# Reshaping a nanobody against a bacterial deaminase

The target is a bacterial CMP/dCMP-type deaminase domain-containing protein.

Target sequence: MSLAEDERFMRRAIALSRQAGLIDCTGGPFGCVITRNGEIIAEGFNQVLTERDPTWHAEIAAIRQACQHLQTVDLSGCTLYTSAEPCPMCAAAVYWAKLERLVFATRCSDTAAYAEFDDSTIYAEIQKPARDRTIPHQELLRSEAQIVWQDYQQQRDRTPN

Starting nanobody, numbered sequentially along the chain: EVQVVESGGGLVQPGGSLRLSCAASGFTSPSSIAAIGWYRQAPGNQHERVAIINIRGNAKYPDSVKGRFTISRDNAKNTGYLQMNSLKSEDTAVYYCATYEFGPSGSVREYWGQGTQVTVSS

Backbone model:
Amino acid sequence: MSLAEDERFMRRAIALSRQAGLIDCTGGPFGCVITRNGEIIAEGFNQVLTERDPTWHAEIAAIRQACQHLQTVDLSGCTLYTSAEPCPMCAAAVYWAKLERLVFATRCSDTAAYAEFDDSTIYAEIQKPARDRTIPHQELLRSEAQIVWQDYQQQRDRTPN
Amino acid sequence: EVQVVESGGGLVQPGGSLRLSCAASGFTSPSSIAAIGWYRQAPGNQHERVAIINIRGNAKYPDSVKGRFTISRDNAKNTGYLQMNSLKSEDTAVYYCATYEFGPSGSVREYWGQGTQVTVSS
């Protein structure tokens, strides 16, 4: 992928970010495109406000669209371009989707002056032992849930995915 | 601590007007509020968004209030306004203001007021 092609795709992601945050009021100014073989196969933008879904980030929307377009859960060979450094949720989603490369424009530090909170601190939270996290964690009905996994294992042995 | 306080509700006759205010405090920067929305809820109904305005002043309305309601904001004061004209009995509801801010990577925080009653009755 040439630098000129990377810049073209990032300009599209930035244009989507402007549309979402400054023109259409769908969410914050975040835009994303996914490419395969030098072509845009999916576009996403923040739709948190219109969808009333705190997880509807530009990257999540683009991943969902790309998977529907390609009829797969595996985006190997695809590149994701996003206008802003991903939050921990979207960064993990890139790995779940097996995207080949992530390209971003703004850093979290570039926009921190405009926010009362920094969602990059979530990285530190999820690395802590569960007991030390600010959201309380509790284990409950472990043995009953394990039975579902035992049954799943038996079904999987008969009909491998 | 972030606080959102609505004011301006009351009793009005059909065809009348009211202006609601939404004062936000506790933010460290006037530019922290990415959007201000007005919502309403009548008993037995779900929340309906009746207006939203972004930091640049671009606004959206559902068809039920378009042409009658106008949202505006004063970014220097962190205050939003809803001008409601040509009020109908169907507009009777508790009106809530919500403010939104986005983190550097797209996380959202929303802050709600306690609501202000608008009653349209002859």

Every structure and outcome here is a computed prediction, not a laboratory measurement.

## 1. Position 102

Would F to L at position 102 bind better or worse than the starting nanobody? Far worse, by prediction. In CDR3, F102 rests against target G27, G28, V48 and L49; the mutant has no reliable pose. Glycines expose backbone that a flat ring probably covers better than leucine.

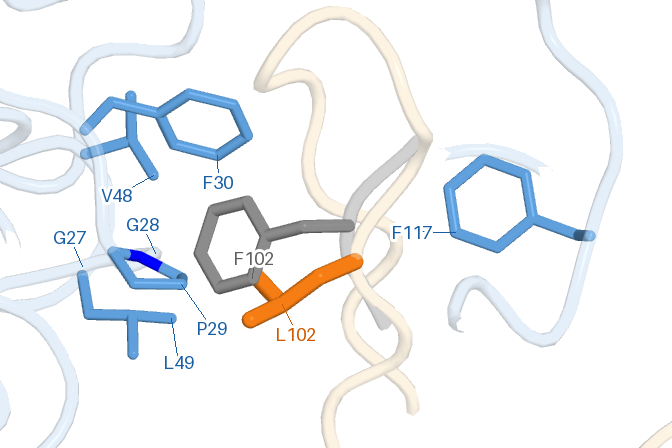
F to L at position 102, old side chain gray and new orange, with target G27, G28, V48 and L49 in blue. In every panel, a dashed line is a polar contact in that particular model; the discussion ignores those that don't recur across predictions.

## 2. Position 58

What does N to H at position 58 do to predicted binding? It impairs it. In CDR2, N58 hydrogen-bonds to the backbone of target L22. Histidine could too, but the mutant's placement is uncertain, leaving the loss unexplained.

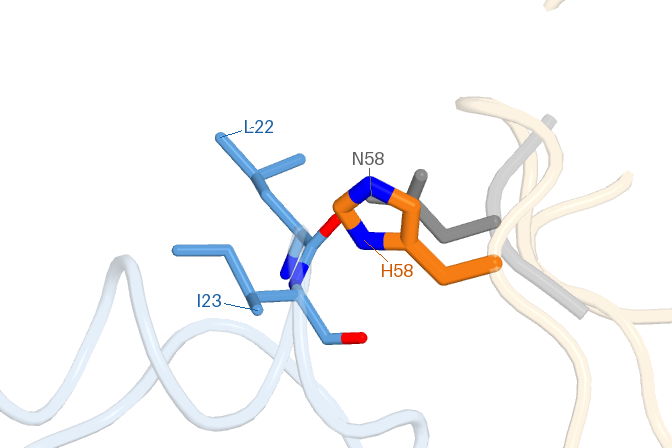
N to H at position 58, beside target L22 and I23.

## 3. Position 58

Suppose we have N to R at position 58: is a poorer binder expected? Yes, a far poorer one. No dependable pose emerges; arginine may be too long to reproduce asparagine's bond to target L22.

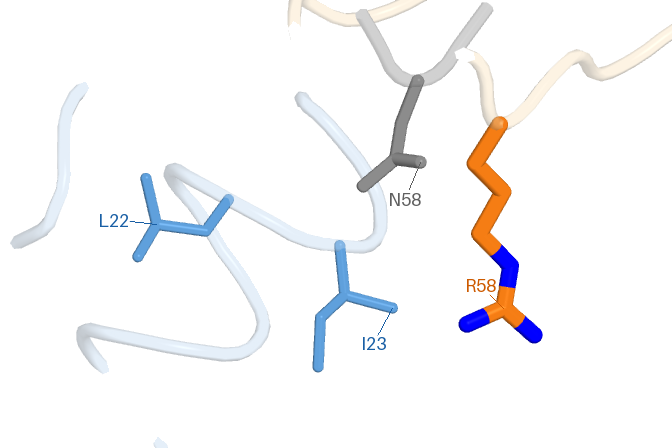
N to R at position 58, beside target L22 and I23.

## 4. Position 56

Is R to Y at position 56 stronger or weaker than the running best? Predicted weaker. Binder R56 touches target L22 near the similarly positive R18. Tyrosine removes the charge yet yields no settled pose, perhaps because its rigid ring fits poorly.

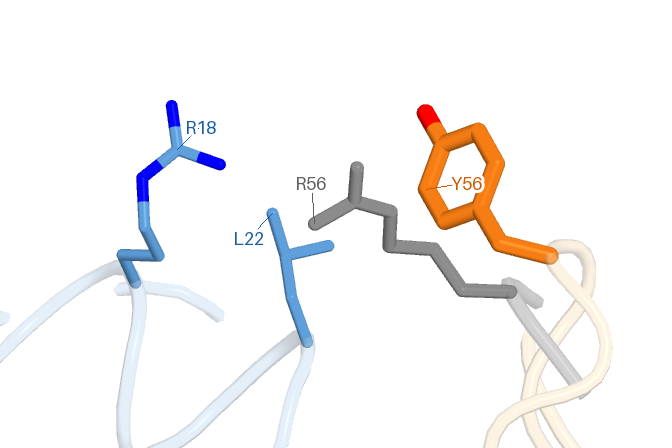
R to Y at position 56, with target R18 and L22.

## 5. Position 106

How does G to R at position 106 affect modelled binding strength? It falls sharply. The backbone of binder G106 bonds to target H57, whereas the mutant cannot be placed reliably. There may be no room for arginine.

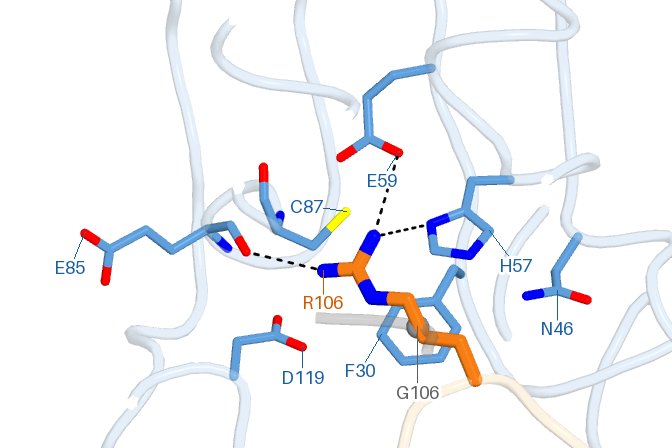
G to R at position 106, among target N46, H57 and E85.

## 6. Positions 31, 54, 58 and 101

Would S to V at position 31, N to S at 54, N to H at 58 and E to K at 101 bind better or worse? Better, by prediction, and this becomes the running best.

Binder K101 turns a like-charge encounter with target E116 into a salt bridge. Binder S54 and H58 keep their bonds to the backbone of target L22, with S54 losing G21 and C25 and H58 adding I23. Position 31 still lacks steady contact. Charge reversal is a plausible explanation, especially as H58 alone hurt, but no mutant isolates it.

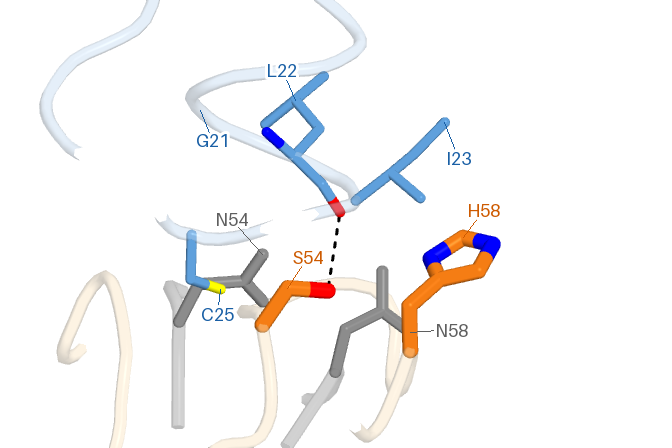
N to S at position 54 and N to H at 58, with target G21, L22, I23 and C25.

## 7. Position 106

What does G to Y at position 106 do to predicted binding? It impairs it greatly. Binder G106 now bonds through its backbone to target N46. Tyrosine, like arginine, leaves no trustworthy pose, suggesting that size matters more than charge.

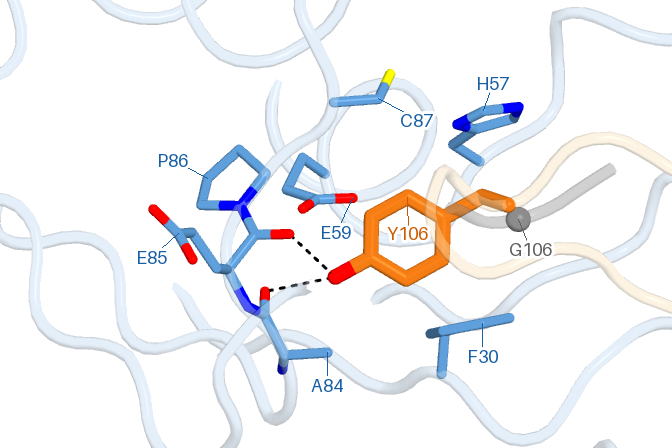
G to Y at position 106, among target F30, H57 and C87.

## 8. Positions 27, 54, 102 and 103

Suppose we combine F to Y at position 27, S to K at 54, F to L at 102 and G to T at 103: is a poorer binder expected? Yes, far poorer.

Beforehand, binder F27 and G103 only graze the target, S54 bonds to target L22, and F102 covers target G21 and G27 to P29. Afterwards the pose is unresolved. L102 was damaging alone and probably contributes.

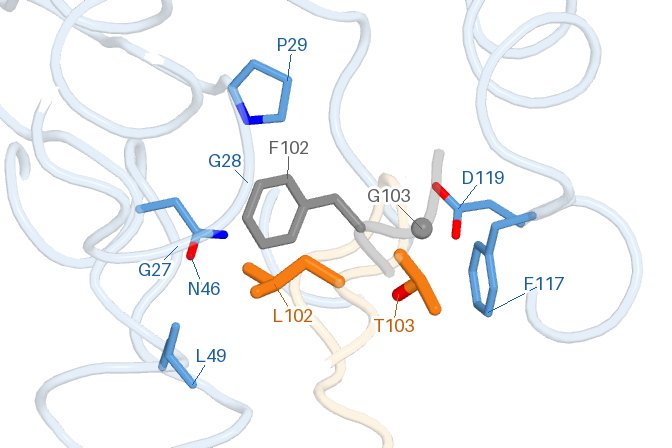
F to L at position 102 and G to T at 103, near target G27, G28 and F117.

## 9. Position 104

Is P to A at position 104 stronger or weaker than the running best? Predicted stronger, so it is carried forward.

Proline lies against target T111, A112, A115, F117 and D119. Alanine packs less widely, but keeps a backbone bond to T111 and adds others to F117 and D119. Unlike proline, it has a backbone NH to donate, which may help CDR3 pair with this target loop. Binder F102 also gains backbone bonding to target E116, while binder T28 loses its bond there.

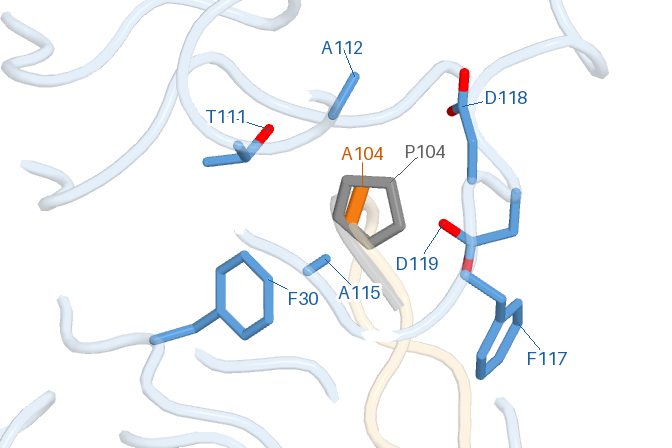
P to A at position 104, with target T111, F117 and D119.

## 10. Positions 56, 58, 106 and 107

How do R to G at position 56, H to K at 58, G to H at 106 and S to W at 107 affect modelled binding strength? It drops steeply. The original residues meet target L22, I23, N46 and D119 respectively; the mutant has no convincing placement. Crowding in CDR3 seems likely, though the effects cannot be separated.

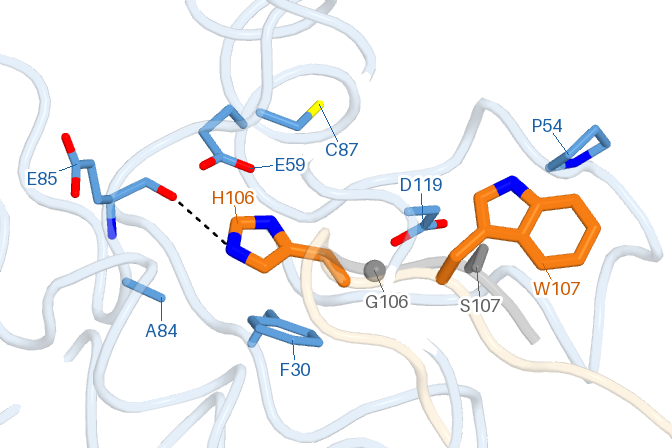
G to H at position 106 and S to W at 107, near target F30, C87 and D119.

## 11. Positions 103, 105, 106 and 108

Would G to L at position 103, S to K at 105, G to I at 106 and V to I at 108 bind better or worse? Far worse, by prediction. This stretch ordinarily bonds to target N46, H57 and D119 and touches V48. Every replacement adds bulk, which may explain why no clear pose survives.

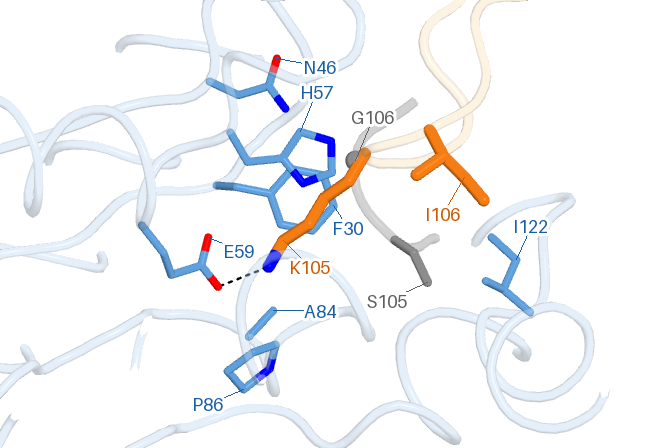
S to K at position 105 and G to I at 106, near target N46, H57 and E59.

## 12. Positions 29, 54, 58 and 100

What do S to F at position 29, S to N at 54, H to N at 58 and Y to A at 100 do to predicted binding? They impair it severely.

Binder position 29 still makes no steady contact, N54 keeps the bond to target L22, and N58 loses target I23. Binder A100 still touches target L49, presumably burying less of it than tyrosine. Elsewhere, binder F102 loses target P29. No single cause is established.

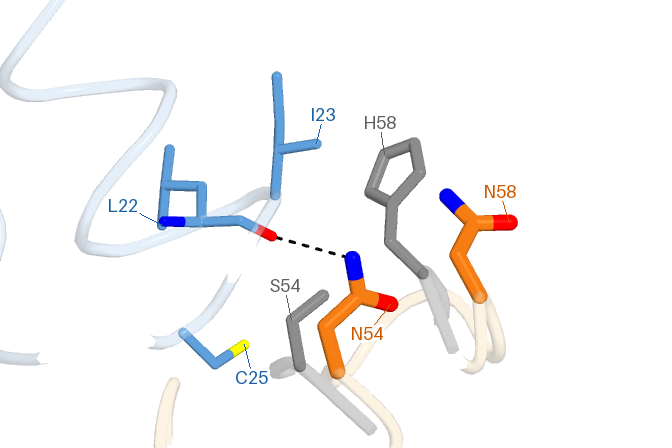
S to N at position 54 and H to N at 58, with target L22, I23 and C25.

## 13. Position 104

Suppose we have A to R at position 104: is a poorer binder expected? Yes, a far poorer one. Yet arginine retains alanine's backbone bonds, adding a salt bridge to target D118 and hydrogen bonds to C108 and S120. These contacts do not explain the loss; confining a long, charged side chain might cost more than they repay.

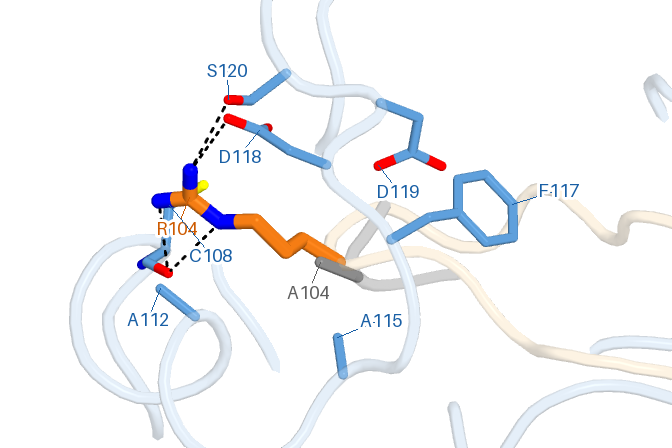
A to R at position 104, with target C108, D118 and S120.

## 14. Position 56

Is R to L at position 56 stronger or weaker than the running best? Predicted stronger, and it is kept. Leucine preserves the packing against target L22 without placing a positive charge beside target R18. Since tyrosine also removed the charge but hurt the starting design, aliphatic shape probably matters too.

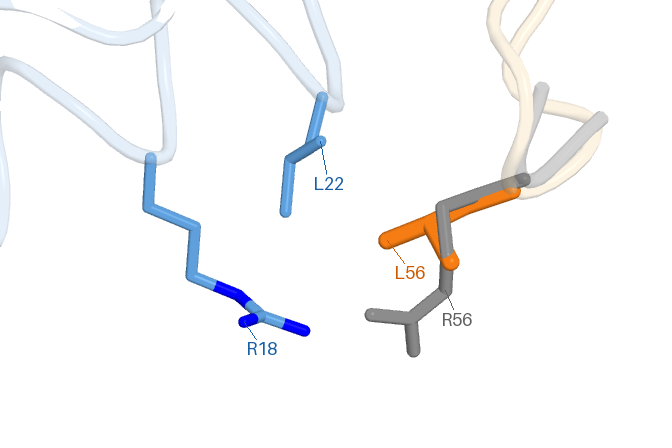
R to L at position 56, with target R18 and L22.

## 15. Positions 34, 54, 103 and 109

How do A to G at position 34, S to G at 54, G to E at 103 and R to M at 109 affect modelled binding strength? It decreases greatly.

Binder G34 loses a hydrogen bond to target E116, G54 loses one to target L22, and M109 leaves target F117. Binder E103 gains bonds to the target backbone but brings negative charge near E116, and binder F102 loses its bonds there. Several of these changes may add up.

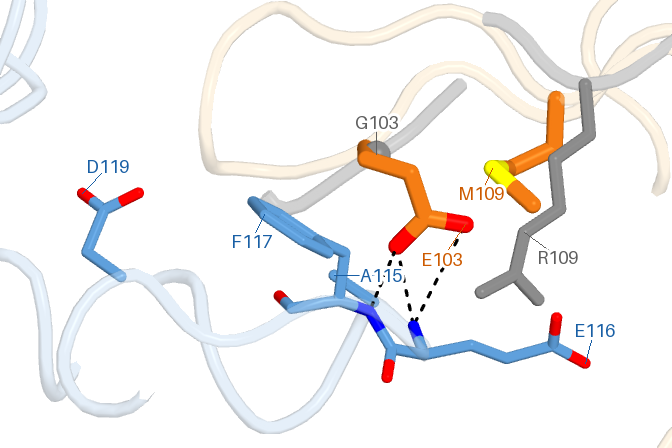
G to E at position 103 and R to M at 109, near target E116 and F117.

## 16. Positions 31, 58, 104 and 107

Would V to S at position 31, H to N at 58, A to P at 104 and S to G at 107 bind better or worse? Worse, by prediction.

Binder S31 gives up target E116, P104 forfeits alanine's backbone bonds, and G107 lacks serine's side-chain bond to target D119. Binder N58 bonds to target L22 and binder K101 regains its salt bridge, apparently without compensating.

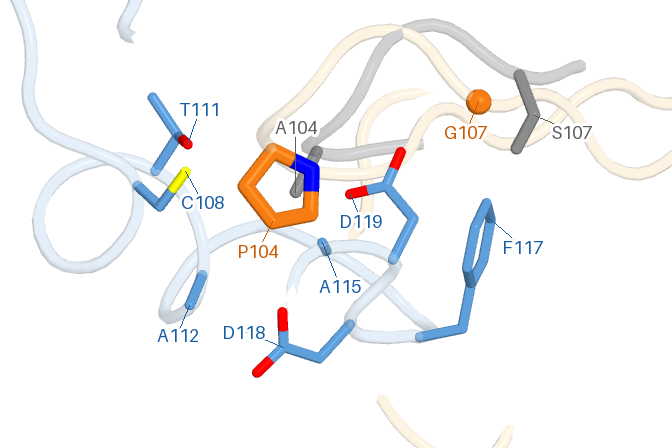
A to P at position 104 and S to G at 107, with target T111, F117 and D119.

## What does this target want?

The overall best is mutant 14, predicted to bind far better than the start. It carries the replacements V31, S54, L56, H58, K101 and A104.

Final sequence: EVQVVESGGGLVQPGGSLRLSCAASGFTSPVSIAAIGWYRQAPGNQHERVAIISILGHAKYPDSVKGRFTISRDNAKNTGYLQMNSLKSEDTAVYYCATYKFGASGSVREYWGQGTQVTVSS

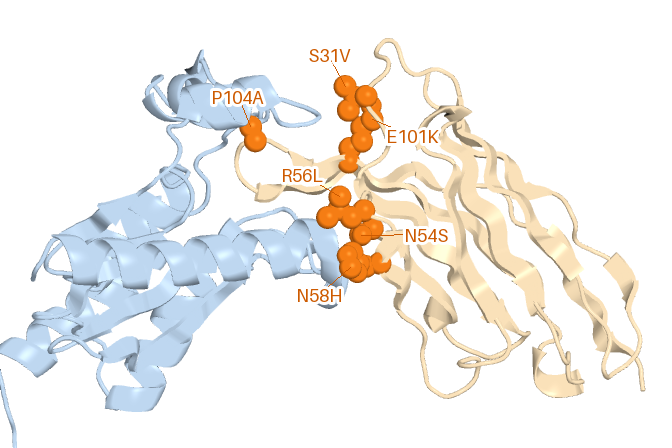
The final complex, target pale blue and binder pale orange, with side chains that differ from the start as orange spheres.

The predictions favor a CDR3 with aromatic F102 against target G27 to P29, followed by small residues at 103 to 107. Binder A104 offers its backbone to target T111, F117 and D119, serines 105 and 107 bond to D119, and G106 bonds to target N46.

In CDR2, they favor aliphatic L56 against target L22, with polar S54 and H58 alongside. Binder V31 and K101 meet target E116, although these two, like S54 and H58, are supported only in combination.

They disfavor bulk at binder position 106, leucine at 102, proline or arginine at 104, arginine at 58, tyrosine at 56, and probably like charges beside target R18 or E116.